The surface covered by the binder combines β-strands, which expose aromatic and aliphatic side chains among charged ones, with a neighbouring helix and the loop that follows it. It belongs to the target, an HNH endonuclease signature motif containing protein from Actinomycetes. The binder is a 121-residue nanobody (VHH). All structures and binding outcomes described here come from computation, and none has been measured.

Target sequence: MAKTQLQRKQGLKPGGPIKPKPPTEMQREDREAFEAGKRAIWARAGGYCEFMEEKETRYLVSDAGDRFPVFGFVRCRNEPNDAHHIIRQSQGHDHAPENLLAVCRYHHQWIHDNIAEARKLGYLSSAKRGDL

Starting nanobody: EVQLVESGGGTVQPGGSLRLSCEVSGTNFFVFVMGWDRQAPGKQRELVATITLFGRTNYADSVKGRFAISRDKDKNTVYLEMNNLKPEDTAVYYCDVQYRRVGSPDVDESWGQGTQVTVSS

In silico complex, binder last:
């Protein structure tokens, strides 16, 4: 932080509120790419969280008329709040819609709390683009 | 493109056993549910057994205690161990999978070509 006043030498006493630095061109391009990715996945999501929940999804009916539930996965009905990176942002800045999920706050937290399960679902990965 | 390869069908005597397998191959997809349906001549297609990604199983009442479904945790392969087979188990058995393609929030479903199981003396 650059010293902005005569209260003390810089590093000994913080000055007044610190204003954010303007973004670098690389940071601006990254932000724009992320915003474009978010717009794409919000359109794809159609107003609902993209998380798939395990539930009974349909029935089969035998010749005898018995109904047998079939478990499957259905979309969460909550409004999406967060854009989640499948390959974590710390591992790269891949903002392609294929690497993003529009999720509600609950399921975004669930993914971070349930790493092994999230990997099985395809919602979290350590695979890198360059590995392809 | 998702492809299913079924195997393990055949002809056995009543009381016999068979093991069906189905391998789901391809790229850029995640399998959520694997299972088996069957259809005997002149009858409606019916669920036999399913197993979800998280290991939840379901069985038709007619096969409970005799059939066991399992999956390979590292591959998209499902197995059906069929024990104490009865003539009424004679049918074409279809592998049935539910999956999601990378980049899509939607679930798709695919069936195999079927494998014949015949139980007769």
């Amino acid at each position: 932080m650059a010293k902005t006043q005569l209260q003390r030498k810089q590093g000994l006493k913080p000055g007044g509120p610190i204003k954010p630095k303007p973004p670098t061109e690389m940071q601006r391009e990254d932000r724009e790419a992320f915003e474009a990715g978010k717009r794409a996945i919000w359109a794809r999501a159609g107003g609902y969280c993209e998380f798939m929940e395990e539930k009974e999804t349909r029935y089969l009916v035998s010749d005898a008329g018995d109904r047998f539930p079939v478990f499957g996965f259905v979309r969460c009905r909550n409004e999406p709040n967060d854009a989640h990176h499948i390959i974590r942002q710390s591992q790269g800045h891949d903002h392609a819609p294929e690497n993003l999920l529009a999720v509600c706050r609950y399921h975004h937290q669930w993914i971070h709390d349930n790493i092994a399960e999230a990997r099985k679902l395809g919602y979290l990965s350590s695979a890198k683009r360059g590995d392809l | 493109e998702v492809q299913l390869v079924e195997s393990g069908g055949g002809t056995v005597q009543p009381g016999g056993s068979l093991r069906l397998s189905c391998e789901v191959s391809g790229t850029n997809f995640f399998v959520f549910v694997m299972g088996w349906d069957r259809q005997a001549p002149g009858k409606q297609r019916e669920l036999v057994a399913t197993i979800t990604l998280f290991g939840r199983t379901n069985y038709a009442d007619s096969v409970k205690g005799r059939f066991a479904i399992s999956r390979d945790k590292d591959k998209n392969t499902v197995y059906l161990e069929m024990n104490n087979l009865k003539p009424e188990d004679t049918a074409v058995y279809y592998c049935d999978v539910q999956y999601r393609r990378v980049g899509s929030p939607d679930v798709d479903e695919s069936w195999g070509q079927g494998t014949q199981v015949t139980v007769s003396s």

Residues are numbered sequentially along each chain, without an antibody numbering scheme. In the starting model, the binder's three variable loops (CDR1, CDR2 and CDR3) and part of its framework meet target strand residues including M52, E54 and F68 to F73, helix residues E117, K120 and L121, and loop residues G122 and Y123. Each design makes one or two swaps in the best binder so far, called the incumbent, and is compared with it.

## Design 1: position 32

As a variant of the starting nanobody, F32→L is predicted to be a stronger binder. In CDR1, the phenylalanine lies against target M52, F73 and L121, whereas leucine keeps only F73. CDR2 meanwhile gains contacts: binder L53 with target F73, binder F54 with target E54, and binder N58 with target V70. The smaller hydrophobic side chain may let the adjacent loop settle more closely on the strands. The swap is carried forward.

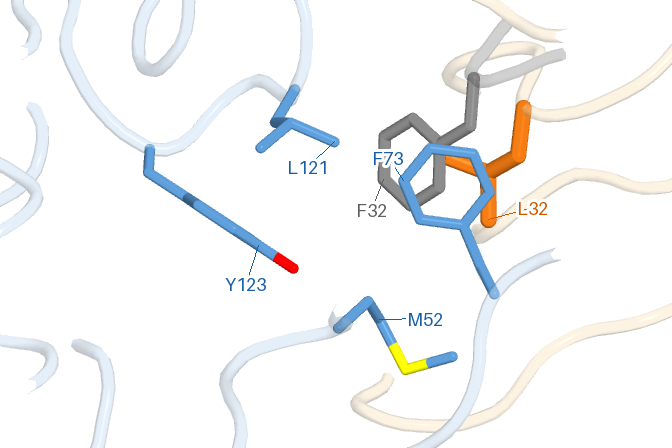
F32→L near target M52, F73, L121 and Y123, with the old side chain in gray, the new one in orange and target residues in blue. Only one of the repeated predictions is pictured each time, with dashes for its possible hydrogen bonds; some don't hold up in repeat predictions, and the text doesn't count them.

## Design 2: positions 53 and 54

The binder is changed by L53→D + F54→Q, and a large impairment of binding is predicted. In the incumbent, both CDR2 residues contact target F73, K120 and L121, and the phenylalanine also reaches target E54 and E117. The variant cannot be placed reliably on the target. Charged and polar groups probably make poor cover for this largely hydrophobic patch, although the two effects cannot be separated. Neither swap is kept.

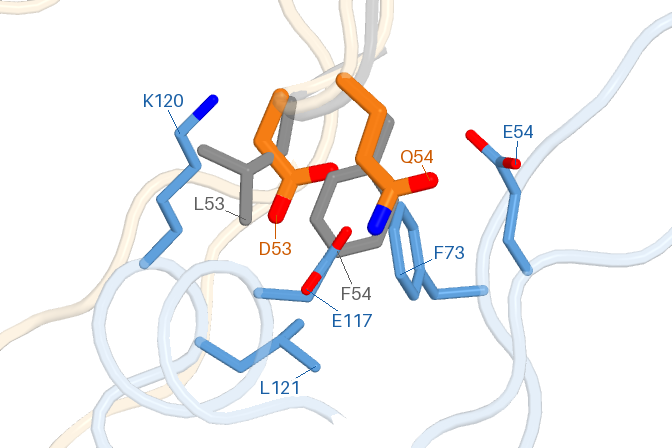
L53→D + F54→Q, laid onto the incumbent's pose, with target E54, F73, E117, K120 and L121.

## Design 3: positions 27 and 107

The T27→M + V107→F variant looks like a worse binder than the incumbent in the prediction. CDR1 position 27 has no lasting contact with the target before or after, and CDR3 position 107 rests on target M52 in both cases. The aromatic ring may add bulk without finding a new partner, but an indirect effect of the methionine is also possible. The incumbent stays.

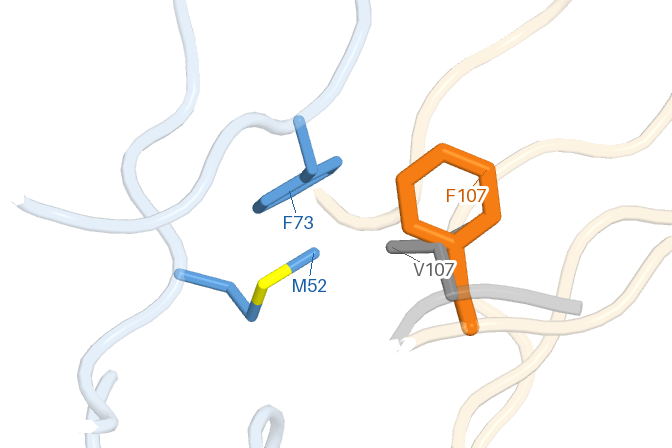
V107→F beside target M52 and F73.

## Design 4: position 100

Comparing R100→Y with the incumbent gives a large predicted advantage to the incumbent. The CDR3 arginine donates a hydrogen bond to the backbone of target L121 and lies along target Y123. With tyrosine, no dependable binding arrangement emerges. In this sequence context, the long, flexible arginine appears to help hold CDR3 at the end of the target helix, and it is retained.

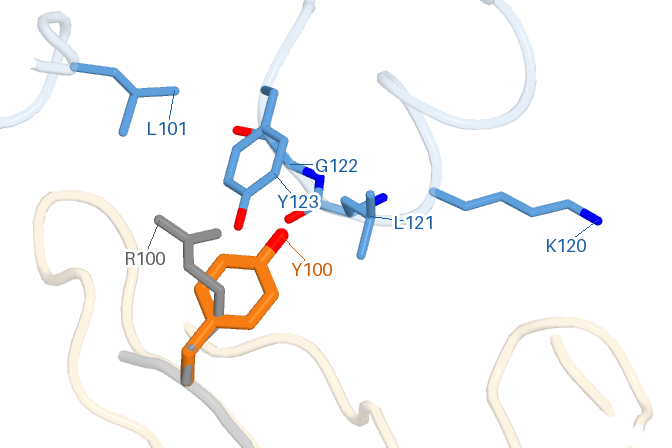
R100→Y, laid onto the incumbent's pose, with target L101, K120, L121, G122 and Y123.

## Design 5: position 28

As a variant of the incumbent, N28→K is predicted to be about equally effective. The CDR1 asparagine has no stable partner on the target, and lysine only grazes target L132. Binder R100 adds a hydrogen bond to the backbone of target G122, without evident benefit. Position 28 seems peripheral enough to tolerate a charge, and the swap is not adopted.

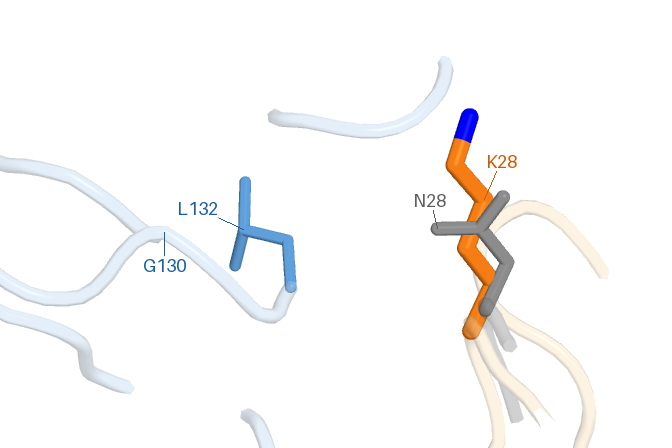
N28→K with target G130 and L132.

## Design 6: positions 30 and 106

The swaps F30→Y + D106→S are made, and the computed result is impaired binding. In CDR1, tyrosine keeps the phenylalanine's contacts with target L121 and G122 but loses L132. In CDR3, serine gives up the aspartate's marginal contact with target R75. Binder L53 also leaves target F73, while binder R100 gains a hydrogen bond to the target G122 backbone. Either the added ring hydroxyl or the loss of negative charge near R75 could be responsible. Both swaps are dropped.

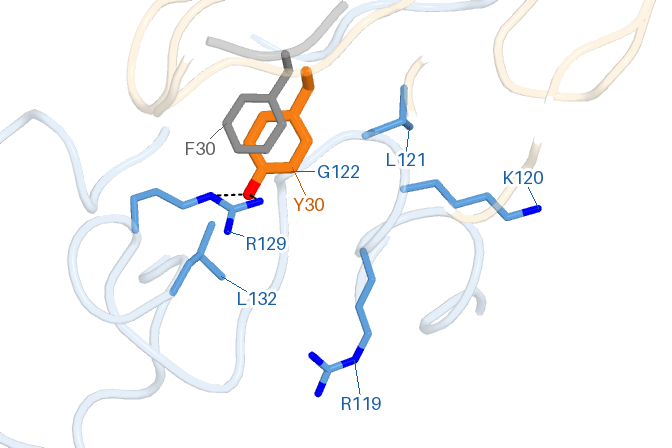
F30→Y among target R119, K120, L121, G122, R129 and L132.

## Design 7: positions 30 and 58

The F30→V + N58→T variant is modelled as a better binder than the incumbent. Of the phenylalanine's partners, target L121, G122 and L132, valine here keeps L121. In CDR2, threonine preserves the asparagine's hydrogen bond to the target P69 backbone and its contact with V70, but not its bond to the F71 backbone. Binder framework residue K64 now reaches target F68, and binder L53 loses target F73.

The shrinking contacts at the swapped positions do not explain the gain. Compact, β-branched side chains may let the nanobody sit more comfortably, but neither swap can be credited alone. Both are carried forward.

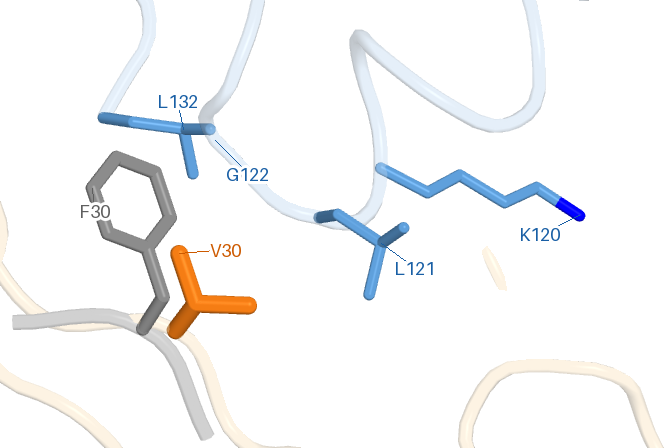
F30→V with target K120, L121, G122 and L132.

## Design 8: positions 52 and 54

Between T52→N + F54→W and the incumbent, the predicted advantage goes to the incumbent by a wide margin. Binder T52 hydrogen-bonds to target E54 and sits against F71, while binder F54 spans target E54, F73, E117, K120 and L121. The variant's position on the target is too uncertain to assign contacts. Both replacements are larger and may overfill a closely fitted part of the CDR2 interface. Neither is kept.

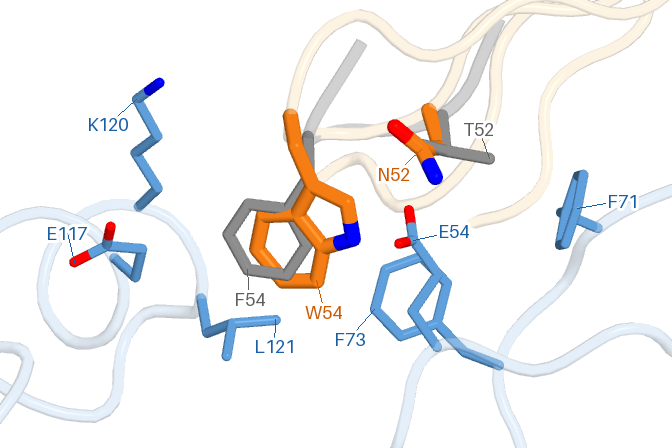
T52→N + F54→W, laid onto the incumbent's pose, with target E54, F71, F73, E117, K120 and L121.

## Design 9: positions 53 and 107

Relative to the incumbent, L53→V + V107→I is expected to bind more strongly. At CDR2 position 53, valine retains target K120 and exchanges L121 for F73. In CDR3, isoleucine keeps target M52 and also extends to F73, and binder framework residue L47 picks up target V70. These modest aliphatic changes plausibly enclose the F73 ring better from two loops, though their separate contributions are unknown. The pair enters the incumbent.

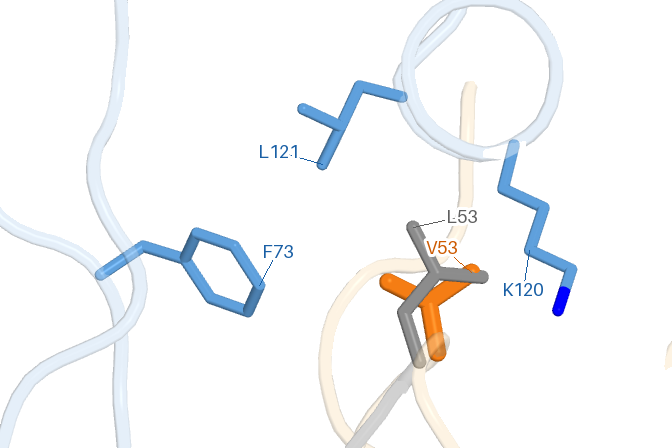
L53→V beside target F73, K120 and L121.

## Design 10: position 52

The binder is changed by T52→S, and what follows is a large predicted loss of binding. Serine keeps the hydrogen bond to target E54 but lacks the threonine's close packing against E54 and F71. Binder D61 also parts from target F68. Since the two side chains differ only by a methyl group, that group probably matters for filling space or orienting the hydroxyl. Threonine stays.

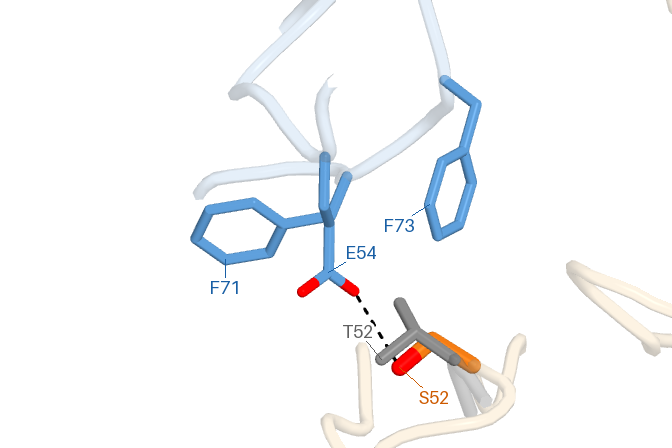
T52→S with target E54, F71 and F73.

## Design 11: position 52

In the model, the T52→I variant looks like a worse binder than the incumbent. Isoleucine maintains contact with target E54 and F71 and adds F73, but its side chain cannot hydrogen-bond to E54. Binder F54 loses its own contact with that glutamate. Together with the serine result, this suggests that the site favors both a hydroxyl and a branched shape. Threonine offers both and is retained.

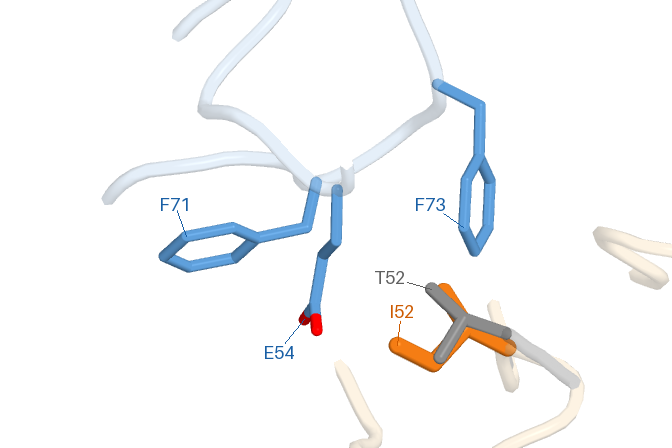
T52→I with target E54, F71 and F73.

## Design 12: position 31

V31→I against the incumbent is roughly a tie in predicted binding. Neither side chain at this CDR1 position engages the target persistently, which may be why the extra carbon is tolerated. The framework contacts of binder L47 with target V70 and binder D61 with target F68 disappear at no clear cost. The incumbent is unchanged.

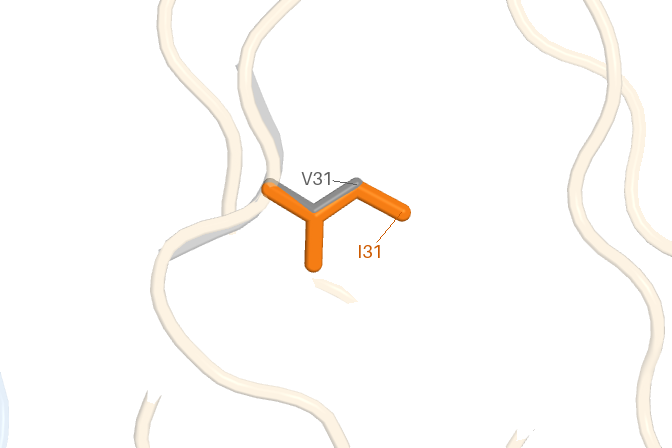
V31→I, with no target residue close enough to be drawn.

## Design 13: positions 30 and 54

As a variant of the incumbent, V30→Y + F54→H is predicted to be a far weaker binder. In this comparison, valine and tyrosine both touch target L121 and G122. Histidine gains a hydrogen bond to target E54 and keeps most of the phenylalanine's partners, losing K120. Binder R100 adds a bond to the target G122 backbone, and binder L47 loses target V70.

A smaller, more polar ring may cover target F73 and L121 less well. However, Y30 was also present in design 6, which fared worse, so it may share the cost. Both swaps are discarded.

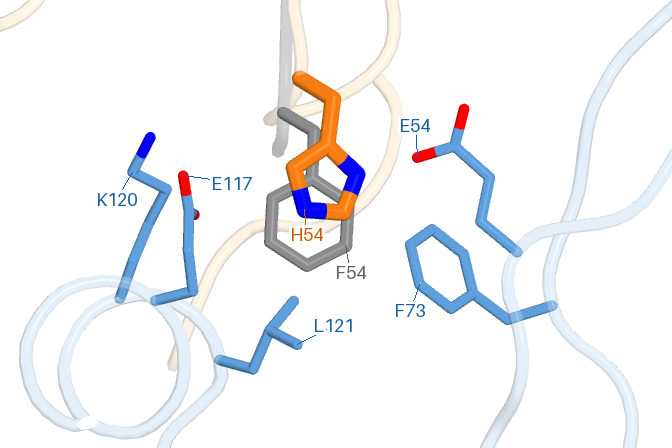
F54→H among target E54, F73, E117, K120 and L121.

## Design 14: positions 100 and 104

The binder receives R100→Y + S104→A in CDR3, with essentially no net effect on computed binding. Like arginine, tyrosine bonds to the target L121 backbone and lies against Y123, and it adds a hydrogen bond to Y123 and contact with M52. Alanine brushes target M52 and R75, where serine had no steady partner. Binder V102 gains target G122 and Y123, while binder L47, D61 and P105 lose target L60, F68 and R44, respectively.

These gains and losses may cancel. The contrast with design 4 could reflect either the alanine or the swaps adopted since then. The pair is not carried forward.

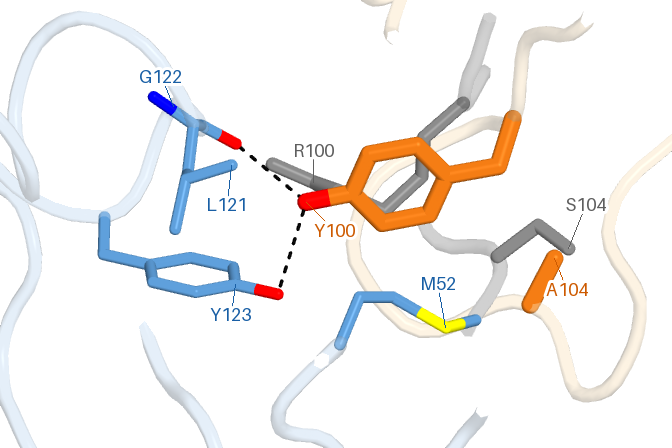
R100→Y + S104→A with target M52, L121, G122 and Y123.

## Design 15: position 58

The T58→E variant looks like a poorer binder than the incumbent in the calculation. Glutamate touches target P69 and V70 but lacks the threonine's hydrogen bond to the P69 backbone, and binder D61 and K64 both lose target F68. A carboxylate cannot donate a hydrogen bond to a backbone carbonyl as a hydroxyl can, which may loosen this edge of the interface. Threonine is kept.

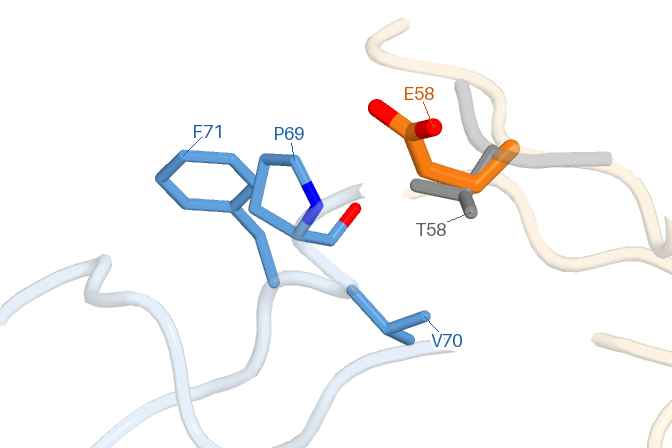
T58→E beside target P69, V70 and F71.

## Design 16: positions 56 and 106

Setting R56→M + D106→L against the incumbent gives the predicted advantage to the incumbent. In CDR2, methionine stays against target F71 but replaces the arginine's salt bridge to target E54 with simple packing. In CDR3, leucine loses the aspartate's glancing contacts with target M52 and R75. Binder L47 and D61 also separate from target V70 and F68. The missing salt bridge is a plausible cause, but removal of binder D106, shared with design 6, may contribute. Neither swap is kept.

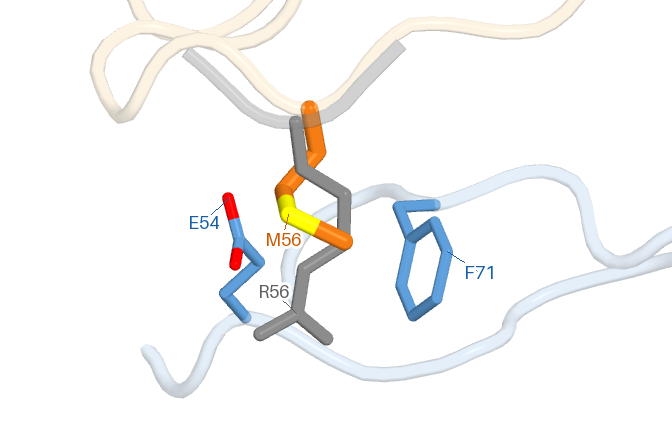
R56→M with target E54 and F71.

## Design 17: position 58

As a variant of the incumbent, T58→S is expected to bind about equally well. Serine preserves both the hydrogen bond to the target P69 backbone and the contact with V70. Read alongside the glutamate result, this suggests that a small hydrogen-bond donor suffices here and that the methyl group is dispensable, unlike at binder position 52. The incumbent keeps threonine.

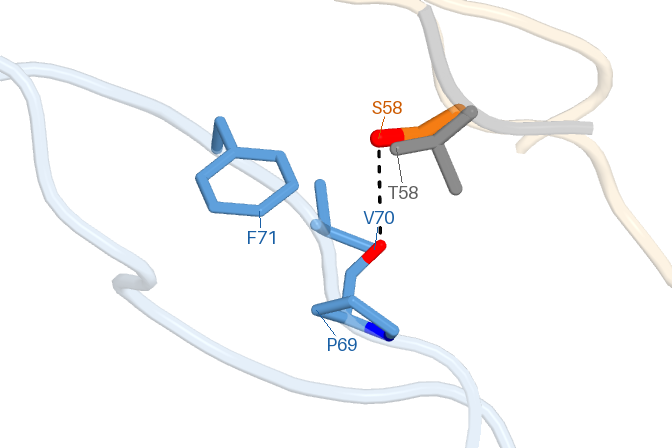
T58→S beside target P69, V70 and F71.

## Design 18: positions 32 and 54

The binder is changed by L32→R + F54→Y, and the predicted consequence is impaired binding. Arginine keeps the leucine's contact with target F73, reaches L121, and hydrogen-bonds to the L121 backbone and to Y123. Tyrosine retains the phenylalanine's partners except target K120. Binder R100 shifts its hydrogen bond from the backbone of target L121 to that of G122, binder D106 forms a salt bridge with target R75, and binder D61 loses target F68.

The new arginine may compete with binder R100, or the tyrosine hydroxyl may be costly to bury. Despite the added polar contacts, the incumbent stands.

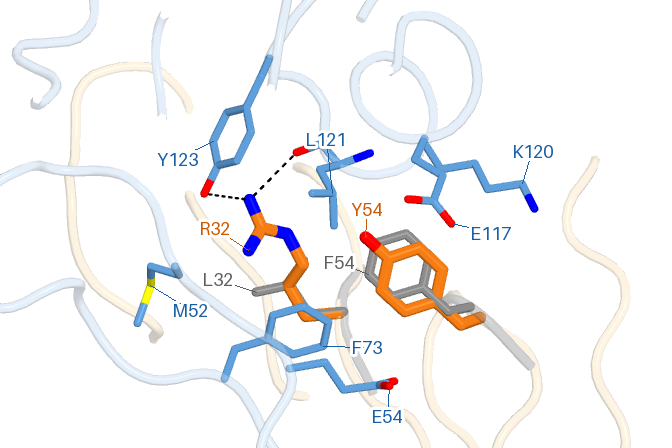
L32→R + F54→Y with target M52, E54, F73, E117, K120, L121 and Y123.

## Final design and target preferences

The best binder overall is design 9, which carries F30→V + F32→L + L53→V + N58→T + V107→I. It is predicted to bind far better than the starting nanobody, and its interface is modelled with confidence.

Final nanobody: EVQLVESGGGTVQPGGSLRLSCEVSGTNFVVLVMGWDRQAPGKQRELVATITVFGRTTYADSVKGRFAISRDKDKNTVYLEMNNLKPEDTAVYYCDVQYRRVGSPDIDESWGQGTQVTVSS

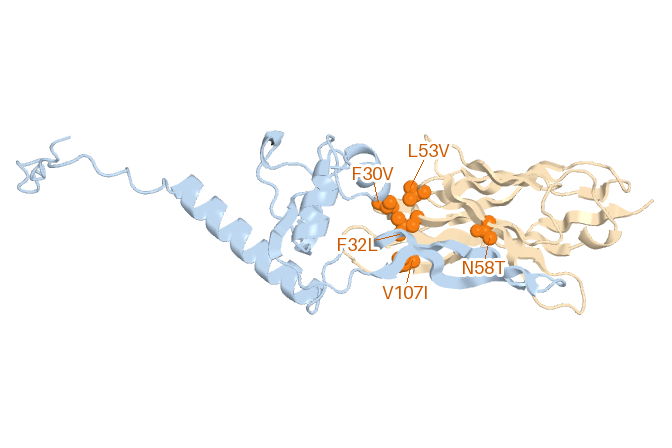
The whole final complex, with the target in pale blue, the binder in pale orange and side chains that differ from the start as orange spheres.

The predictions favor a close hydrophobic fit around target M52, F73 and L121, supplied by aliphatic side chains at binder positions 30, 32, 33, 53 and 107 and by phenylalanine at 54. Of the adopted swaps, only F32→L is tested alone. Every design replacing binder F54 fares worse, though each carries a second swap.

Around this core, the favored binder has threonine at 52 and arginine at 56 facing target E54 and F71, and threonine or serine at 58 for the target P69 backbone. Binder position 100 engages the target L121 backbone and Y123, a role that arginine fills consistently and tyrosine in only one of two contexts.

The predictions argue against removing either the hydroxyl or the methyl of binder T52, and against glutamate at 58. Less certainly, because the evidence comes from paired swaps, they disfavor polar replacements at 53 and 54, tryptophan at 54, aromatic bulk at 30 and 107, arginine at 32 and loss of charge at 56 or 106. Extra hydrogen bonds alone do not reliably improve predicted binding, and this surface appears to reward well-sized hydrophobic side chains with the polar anchors left in place.